Antibody mutations against a DUF4248 domain-containing protein

The target is a DUF4248 domain-containing protein from Cytophagales, possibly just one domain of it.

Target sequence: MKRWGVRMCTYKDLCALYGVSYKIIKQQLKPFEKEIGEKHGNFFSILQVIKIFEFLGEPSEIEIIYPVGYRPARVNHSPNTQ

Starting antibody Fv: VH: QVQLVQSGAEVRKPGASTKVSCKASGYTFTSRFIHWVRQAPGQGLEWMGIINPRNGWKTYAQKLQGRVTMTRDTSTSTVYMELSSLRSEDTAVYYCARIGLNIDTLDSYLGYWGQGTLVTVSS VL: QSVLTQPSSVSGTPGQRVTISCSGSSSNIGDNNVNWYQQLPGTAPKLLIYGNNKRPSGVPDRFSGSKSGTSASLAISGLQSEDEADYYCAALDSSGNGWVFGGGTKLTVL

Predicted starting complex, target first:
Amino acid sequence: MKRWGVRMCTYKDLCALYGVSYKIIKQQLKPFEKEIGEKHGNFFSILQVIKIFEFLGEPSEIEIIYPVGYRPARVNHSPNTQ
Amino acid sequence: QVQLVQSGAEVRKPGASTKVSCKASGYTFTSRFIHWVRQAPGQGLEWMGIINPRNGWKTYAQKLQGRVTMTRDTSTSTVYMELSSLRSEDTAVYYCARIGLNIDTLDSYLGYWGQGTLVTVSS
Amino acid sequence: QSVLTQPSSVSGTPGQRVTISCSGSSSNIGDNNVNWYQQLPGTAPKLLIYGNNKRPSGVPDRFSGSKSGTSASLAISGLQSEDEADYYCAALDSSGNGWVFGGGTKLTVL
């Protein structure tokens, strides 16, 4: 299994990781935008990427390597949304 | 070895519904999005929508919004595509496909395809 | 009426080089990498090229891809009879919900 260390990501990087369009990534992140915060230029910081993985789920089949001592909480993604 | 096995061919009348299944094996079912793509006879490929098997999130092609429903059952590693109010132009081979990812180049693609399910809509 | 435009057919003789064009827009090919799929009769599509110009394991190096602006091209050199198939370009559409495809090009080997 390939290992991938959490790093700063652009929207384009997130699209590739999840295999979805830019429109879909923006749509999926919109309910969490306050928790994620504003991007730094074109990049989400490492901490913002960790939050995105909490909200959308990890892009699996690769081993995600988090910063030392950090473990993201699992957010229950509500099935109540349509 | 990644495998997507689809349910068998169907014949339906206009106005009816069809529900095609796609059983995944050879990987962690919840780890990658599943797409649906259809192909009318003698025509090209048309993307229909996507489902995230981890949480059930889904998005559909604009023109199919309101007629298509995608669901999954994690206990059987199976996704479903249901298309309602069928018309003759819905006659097609329906494919499920899983995203592949080359992590070194950060490239994604539709890397793994089911065998296809022919749905014929005729009166 | 596919979103990406391809010629409907292309032909060549064994040993020749053929190209298949794919034309799109800024929101798809302009912003996103192009993939190519080969579809043999009666079978599901198979990934042939990803990331504009990269070959997955098992695809011979006589297949190559390129992208310039909002257009892409697939080249097949040393044409063989087993290359007779339909070929589709594809890209994510940044303004849309998912993947968009070309209308497909039927390659005939004479």

The site includes helices and loops around Asp13 to Gln28, a stretch around Gly57 to Ile62, and Lys2 and Trp4. Antibody residues are marked VH or VL and numbered sequentially along each chain; unmarked residues are the target's. All structures and outcomes here are model predictions, not laboratory findings. Each design is compared with the baseline, the best one so far.

Design 1. Q: VH Arg54 rests against Gly57, and VH Ile103 against Lys2, Trp4 and Ile62. What follows from mutating VH arginine 54 to tyrosine and VH isoleucine 103 to alanine?

A: Predicted affinity rises, making this the baseline. The tyrosine hydrogen-bonds to the Glu54 backbone and contacts Phe55, Leu56, Gly57 and Asn76, while the alanine keeps only Ile62. The ring's broader contact may explain the gain, but neither mutation is isolated.

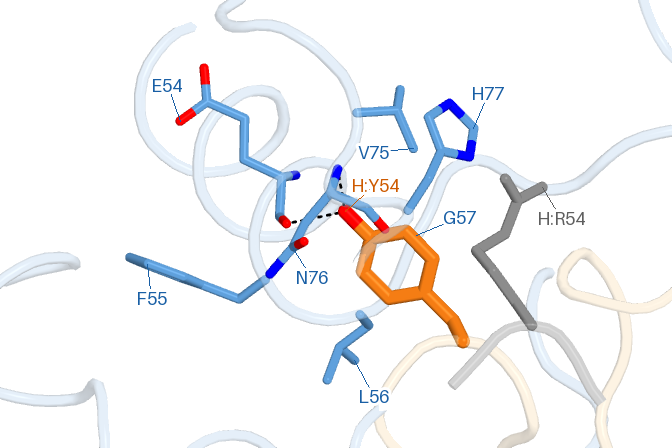
VH arginine 54 to tyrosine near Glu54 to Gly57 and Asn76, with the old side chain gray, the new orange and the target blue. Each close-up shows one of several predicted models, with close polar atoms joined by dashes; some don't hold up in repeat predictions, and the text doesn't count them.

Design 2. Q: VH Leu101, in CDR-H3, lies against Leu17. What does VH leucine 101 to glycine do?

A: The predicted effect is negative. Glycine only grazes Glu61, and nearby loop residues lose contact with Ala16, Leu17 and Ile62. The leucine probably both covers a hydrophobic patch and steadies the loop.

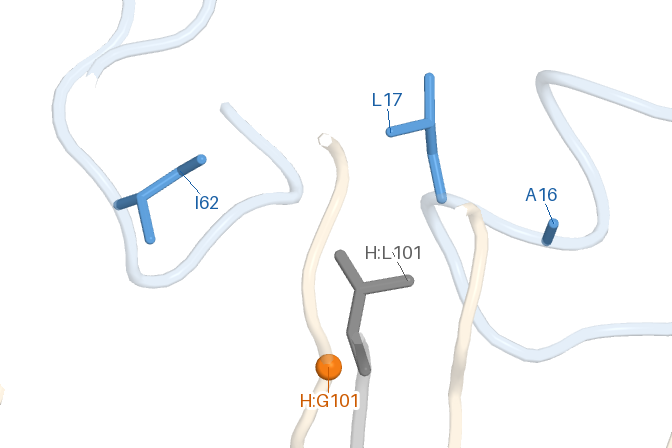
VH leucine 101 to glycine, with Ala16, Leu17 and Ile62.

Design 3. Q: VH Ser31 hydrogen-bonds to Ser60, and VH Thr59 touches Ile24. How do VH serine 31 to glycine and VH threonine 59 to methionine fare?

A: Predicted affinity holds steady, so the baseline stays. Glycine bonds to Ser60 backbone to backbone, perhaps replacing the lost bond. Methionine reaches Gln27 as well as Ile24.

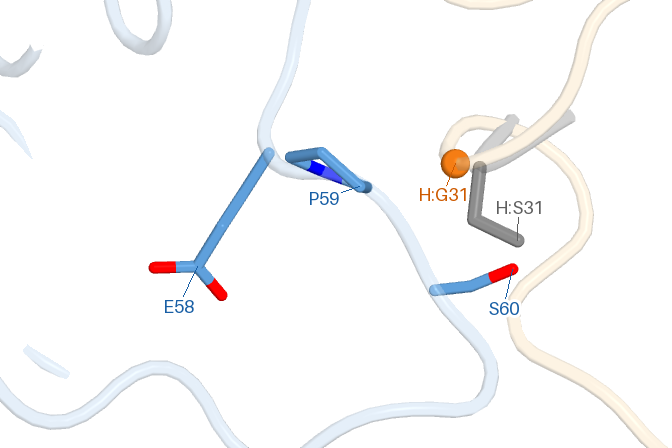
VH serine 31 to glycine, with Glu58, Pro59 and Ser60.

Design 4. Q: VH Asn52 and VH Asn55 hydrogen-bond to the backbones of Leu56 and Phe55, respectively. What happens with VH asparagine 52 to glutamate and VH asparagine 55 to threonine?

A: The design is far less likely to bind, by the model, which finds no reliable placement for it. Glutamate cannot donate a hydrogen bond as an amide does, and threonine has a shorter reach. Either could be responsible.

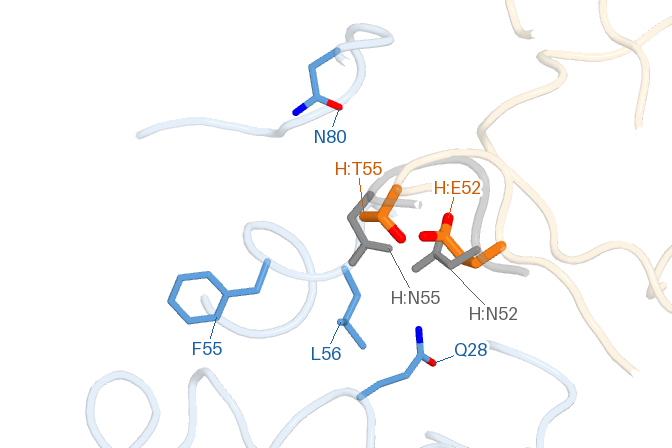
VH asparagine 52 to glutamate and VH asparagine 55 to threonine, with Gln28, Phe55 and Leu56.

Design 5. Q: VL Ser94 shares a backbone hydrogen bond with Lys23. What comes of VL serine 94 to methionine?

A: The mutation is predicted to be harmless but brings no gain. Methionine settles against Cys15, Ser21 and Tyr22, possibly offsetting the loss of the Lys23 bond and of contacts elsewhere with Ala16 and Ile24.

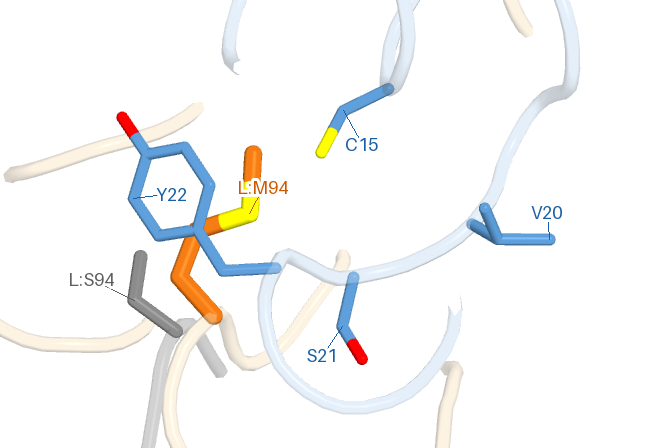
VL serine 94 to methionine, with Cys15, Ser21 and Tyr22.

Design 6. Q: VH Trp57 leans on Gln28, and VH Asp104 forms a salt bridge with Lys2. What results from VH tryptophan 57 to tyrosine and VH aspartate 104 to tryptophan?

A: Predicted affinity falls. The tyrosine contacts Gln28, Pro31 and Phe32, and its backbone bonds to Gln28. The new tryptophan touches Lys2 but cannot pair with its charge, a plausible cost, though the ring swap may also matter.

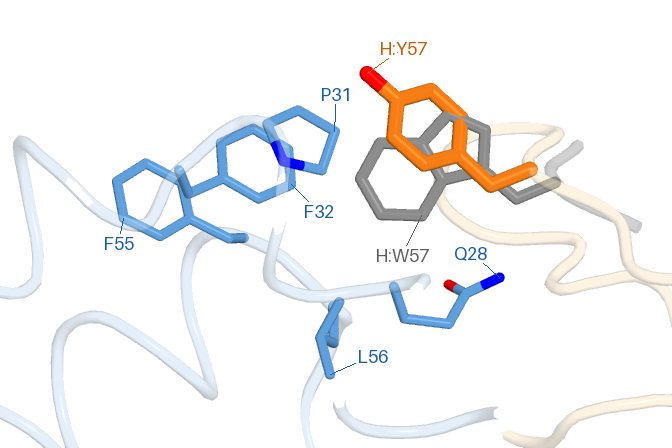
VH tryptophan 57 to tyrosine, with Gln28, Pro31 and Phe32.

Design 7. Q: VH Asn52 bonds to the Leu56 backbone, and VL Leu92 touches Val20. What about VH asparagine 52 to aspartate with VL leucine 92 to isoleucine?

A: The predicted effect is strongly negative, and the bound arrangement is uncertain. As in design 4, an acid replaces VH Asn52, which points to the lost hydrogen-bond donor without clearing the partner mutation.

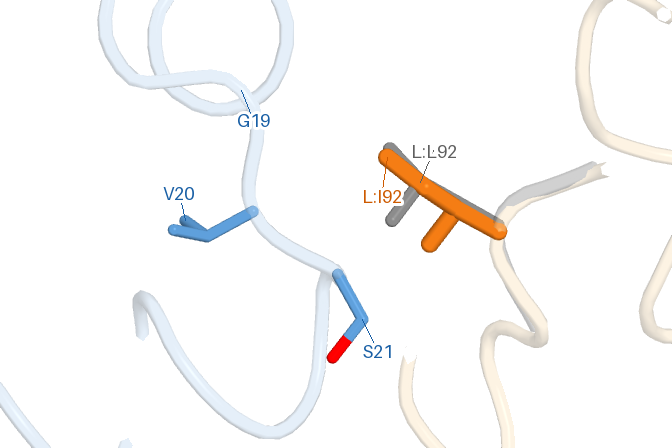
VL leucine 92 to isoleucine, overlaid on the baseline's pose, with Gly19, Val20 and Ser21.

Design 8. Q: VH Tyr54 bonds to the Glu54 backbone and covers Phe55 to Gly57 and Asn76. How does VH tyrosine 54 to serine compare?

A: It is predicted to be harmful. Serine just brushes Leu56, suggesting that a hydroxyl is of little use without the ring's reach and surface.

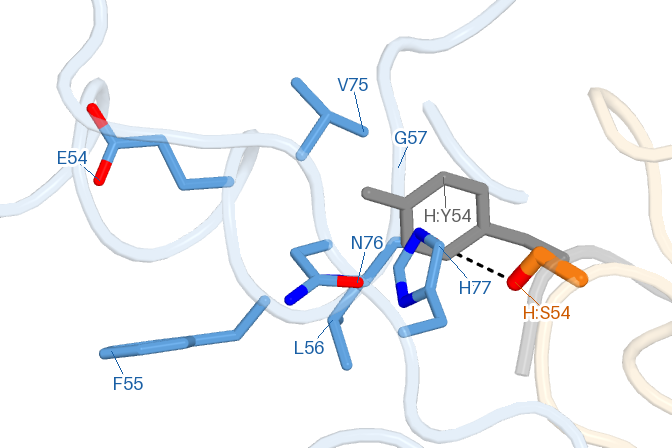
VH tyrosine 54 to serine, with Glu54 to Gly57 and Asn76.

Design 9. Q: Starting from those same tyrosine contacts, what does VH tyrosine 54 to tryptophan do?

A: Predicted affinity is essentially unchanged, and tyrosine stays. Tryptophan bonds to the Glu54 and Phe55 backbones and lies against Leu56, Gly57 and His77. Either large, hydrogen-bonding ring seems to fit.

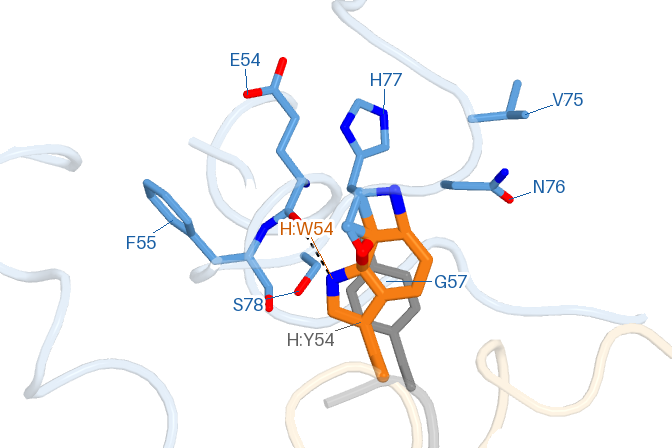
VH tyrosine 54 to tryptophan, with Glu54, Phe55, Gly57 and His77.

Design 10. Q: VH Tyr54 spans Glu54 to Gly57 and Asn76, while VH Ser108 touches Ala16. What follows from VH tyrosine 54 to lysine and VH serine 108 to glycine?

A: By the model, binding becomes less likely. Lysine keeps Phe55 to Gly57 but loses Asn76 and the backbone bond, and glycine scarcely meets Ala16. A flexible chain may substitute poorly for a ring, though both mutations shed contact.

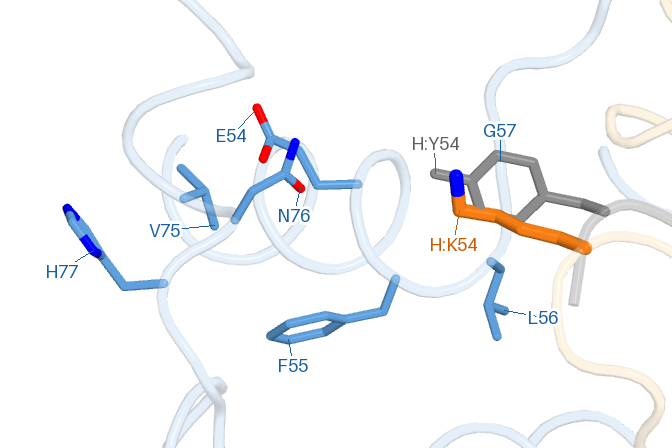
VH tyrosine 54 to lysine, with Glu54 to Gly57 and Asn76.

Design 11. Q: VH Thr59 touches Ile24, and VL Gly98 skims Ser21. What is the effect of VH threonine 59 to leucine and VL glycine 98 to asparagine?

A: The predicted effect is neutral. Leucine keeps Ile24, asparagine makes only glancing contacts, and neighboring VL hydrogen bonds to Ser21 and Lys23 disappear. The contacts do not explain why this costs nothing.

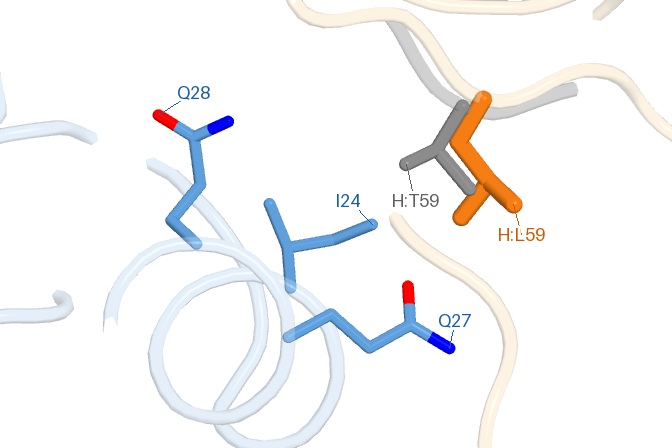
VH threonine 59 to leucine, with Ile24, Gln27 and Gln28.

Design 12. Q: VH Thr28 sits at the fringe of Ser60. How does VH threonine 28 to proline fare?

A: Predicted affinity hardly moves. Proline fits more closely against Ser60, but this peripheral contact apparently adds little.

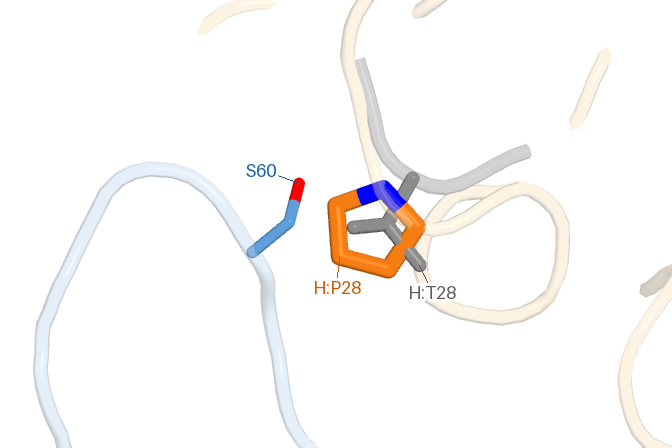
VH threonine 28 to proline, with Ser60.

Design 13. Q: VH Phe33 rests on Tyr18 and Val20, and VH Ala103 on Ile62. What happens with VH phenylalanine 33 to histidine and VH alanine 103 to isoleucine?

A: The pair is predicted to be helpful and becomes the baseline. Histidine keeps both ring contacts and adds a hydrogen bond to Gln28, while the restored isoleucine regains Lys2 and Trp4. Either or both could supply the gain.

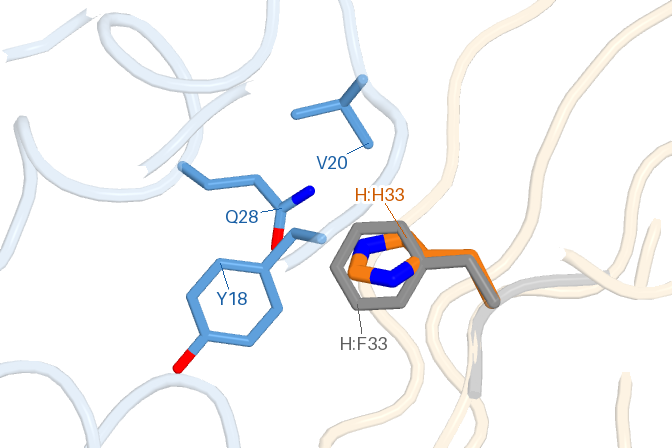
VH phenylalanine 33 to histidine, with Tyr18, Val20 and Gln28.

Design 14. Q: VL Asn97 bonds to Lys23 and touches Ile24, while VL Trp99 grazes Gly19. What do VL asparagine 97 to serine and VL tryptophan 99 to phenylalanine do?

A: Together they are predicted to be harmless, without improving on the baseline. Both new residues make only faint contact, so the Lys23 bond appears dispensable.

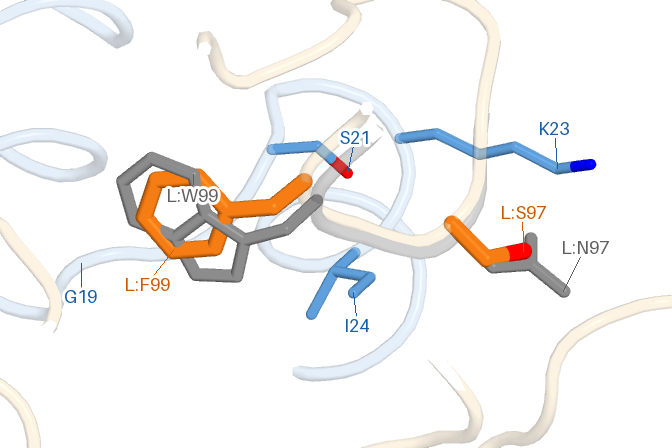
VL asparagine 97 to serine and VL tryptophan 99 to phenylalanine, with Gly19, Ser21, Lys23 and Ile24.

Design 15. Q: VH Trp57 covers Ile24, Gln27 and Gln28, and VH Leu106 covers Asp13, Ala16 and Leu17. What comes of VH tryptophan 57 to leucine and VH leucine 106 to valine?

A: Predicted affinity falls. The leucine meets Gln28 and Pro31, and the valine only Ala16. Smaller side chains probably fill these helical surfaces less well, but their shares cannot be separated.

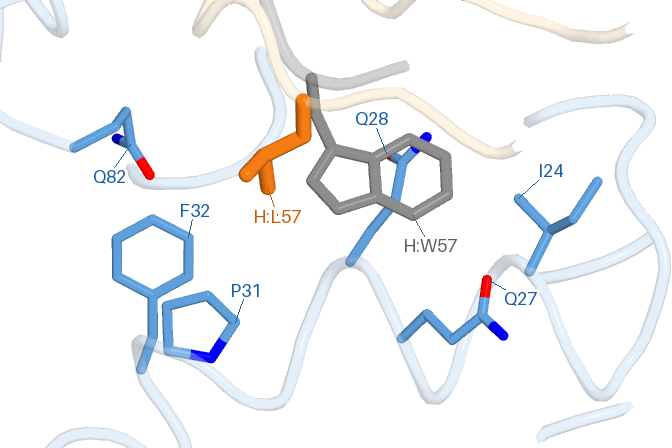
VH tryptophan 57 to leucine, with Ile24, Gln27, Gln28 and Pro31.

Design 16. Q: VH Arg32 bonds to the Leu17 backbone and touches Pro59. What results from VH arginine 32 to asparagine?

A: The predicted effect is positive, and the baseline takes the mutation. Asparagine hydrogen-bonds to Ser60 in place of VH Ser31. VH Tyr54 gains Asn76 and His77, and VH Ser108 bonds to the Ala16 backbone. The compact amide may let the loops seat better.

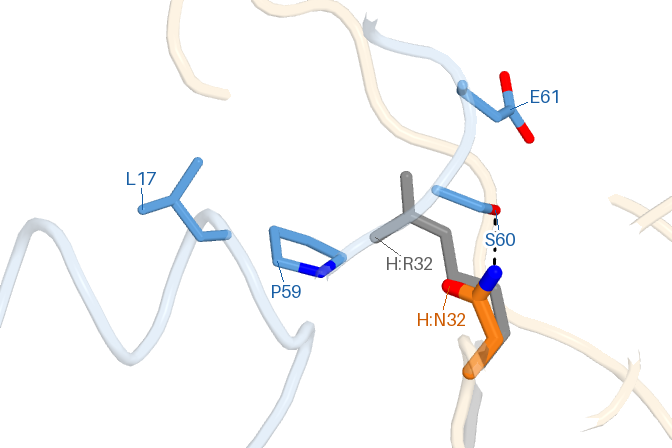
VH arginine 32 to asparagine, with Leu17, Pro59 and Ser60.

Design 17. Q: VH Ser31 touches Ser60, and VH Leu101 touches Leu17. How do VH serine 31 to aspartate and VH leucine 101 to glutamate fare?

A: Predicted affinity falls sharply. The new acids land near Glu58 and Glu61, respectively, and the Lys2 salt bridge is lost. Charge repulsion probably compounds the loss of the leucine.

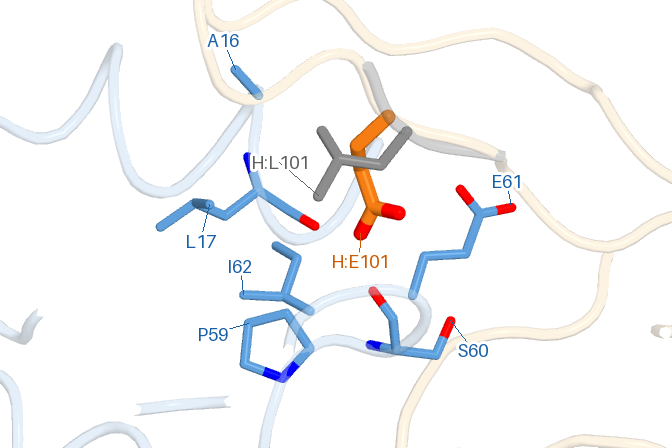
VH leucine 101 to glutamate, with Leu17, Ser60 and Glu61.

Design 18. Q: VL Leu92 lies against Val20 and Ser21, and VL Gly98 skims Ser21. What follows from VL leucine 92 to glycine and VL glycine 98 to aspartate?

A: The design is about as likely to bind, by the model. Glycine makes no lasting contact, but aspartate meets Val20 and Ile24 and bonds to the Ser21 backbone, perhaps compensating.

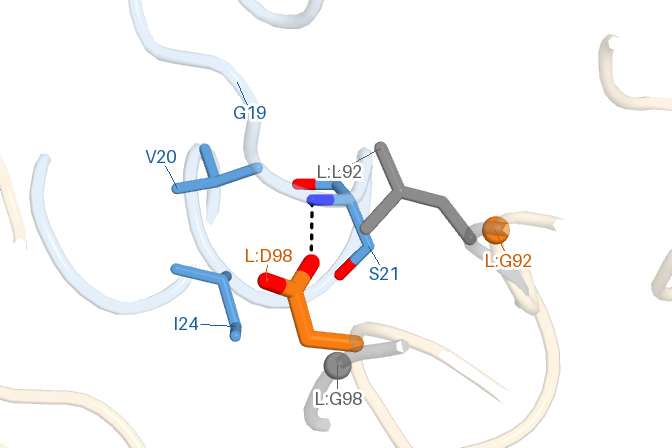
VL leucine 92 to glycine and VL glycine 98 to aspartate, with Val20, Ser21 and Ile24.

Design 16 is the best overall, with predicted affinity far above the start and a confidently modelled interface. It carries VH Asn32, VH His33 and VH Tyr54, with VH Ile103 restored.

Final sequence: VH: QVQLVQSGAEVRKPGASTKVSCKASGYTFTSNHIHWVRQAPGQGLEWMGIINPYNGWKTYAQKLQGRVTMTRDTSTSTVYMELSSLRSEDTAVYYCARIGLNIDTLDSYLGYWGQGTLVTVSS VL: QSVLTQPSSVSGTPGQRVTISCSGSSSNIGDNNVNWYQQLPGTAPKLLIYGNNKRPSGVPDRFSGSKSGTSASLAISGLQSEDEADYYCAALDSSGNGWVFGGGTKLTVL

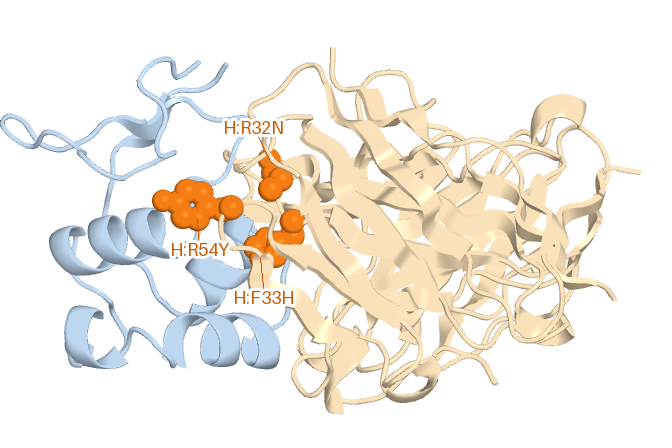
The final complex, target pale blue and antibody pale orange, with side chains that differ from the start as orange spheres.

The predictions favor an interface carried mainly by VH. The clearest preferences are a large hydrogen-bonding ring at VH 54 against Glu54 to Gly57, leucine at VH 101 against Leu17, and a compact amide at VH 32 beside Ser60. Paired mutations suggest keeping the backbone-bonding VH Asn52 and VH Asn55, the polar ring of VH His33 near Gln28, the bulky VH Trp57, VH Ile103 and VH Leu106, and the acidic VH Asp104 opposite Lys2. VH 28, VH 59 and the tested VL positions mostly tolerate change without predicted gain. The predictions argue against acids at VH 52 or facing Glu58 and Glu61, and against tiny side chains at VH 54 and VH 101.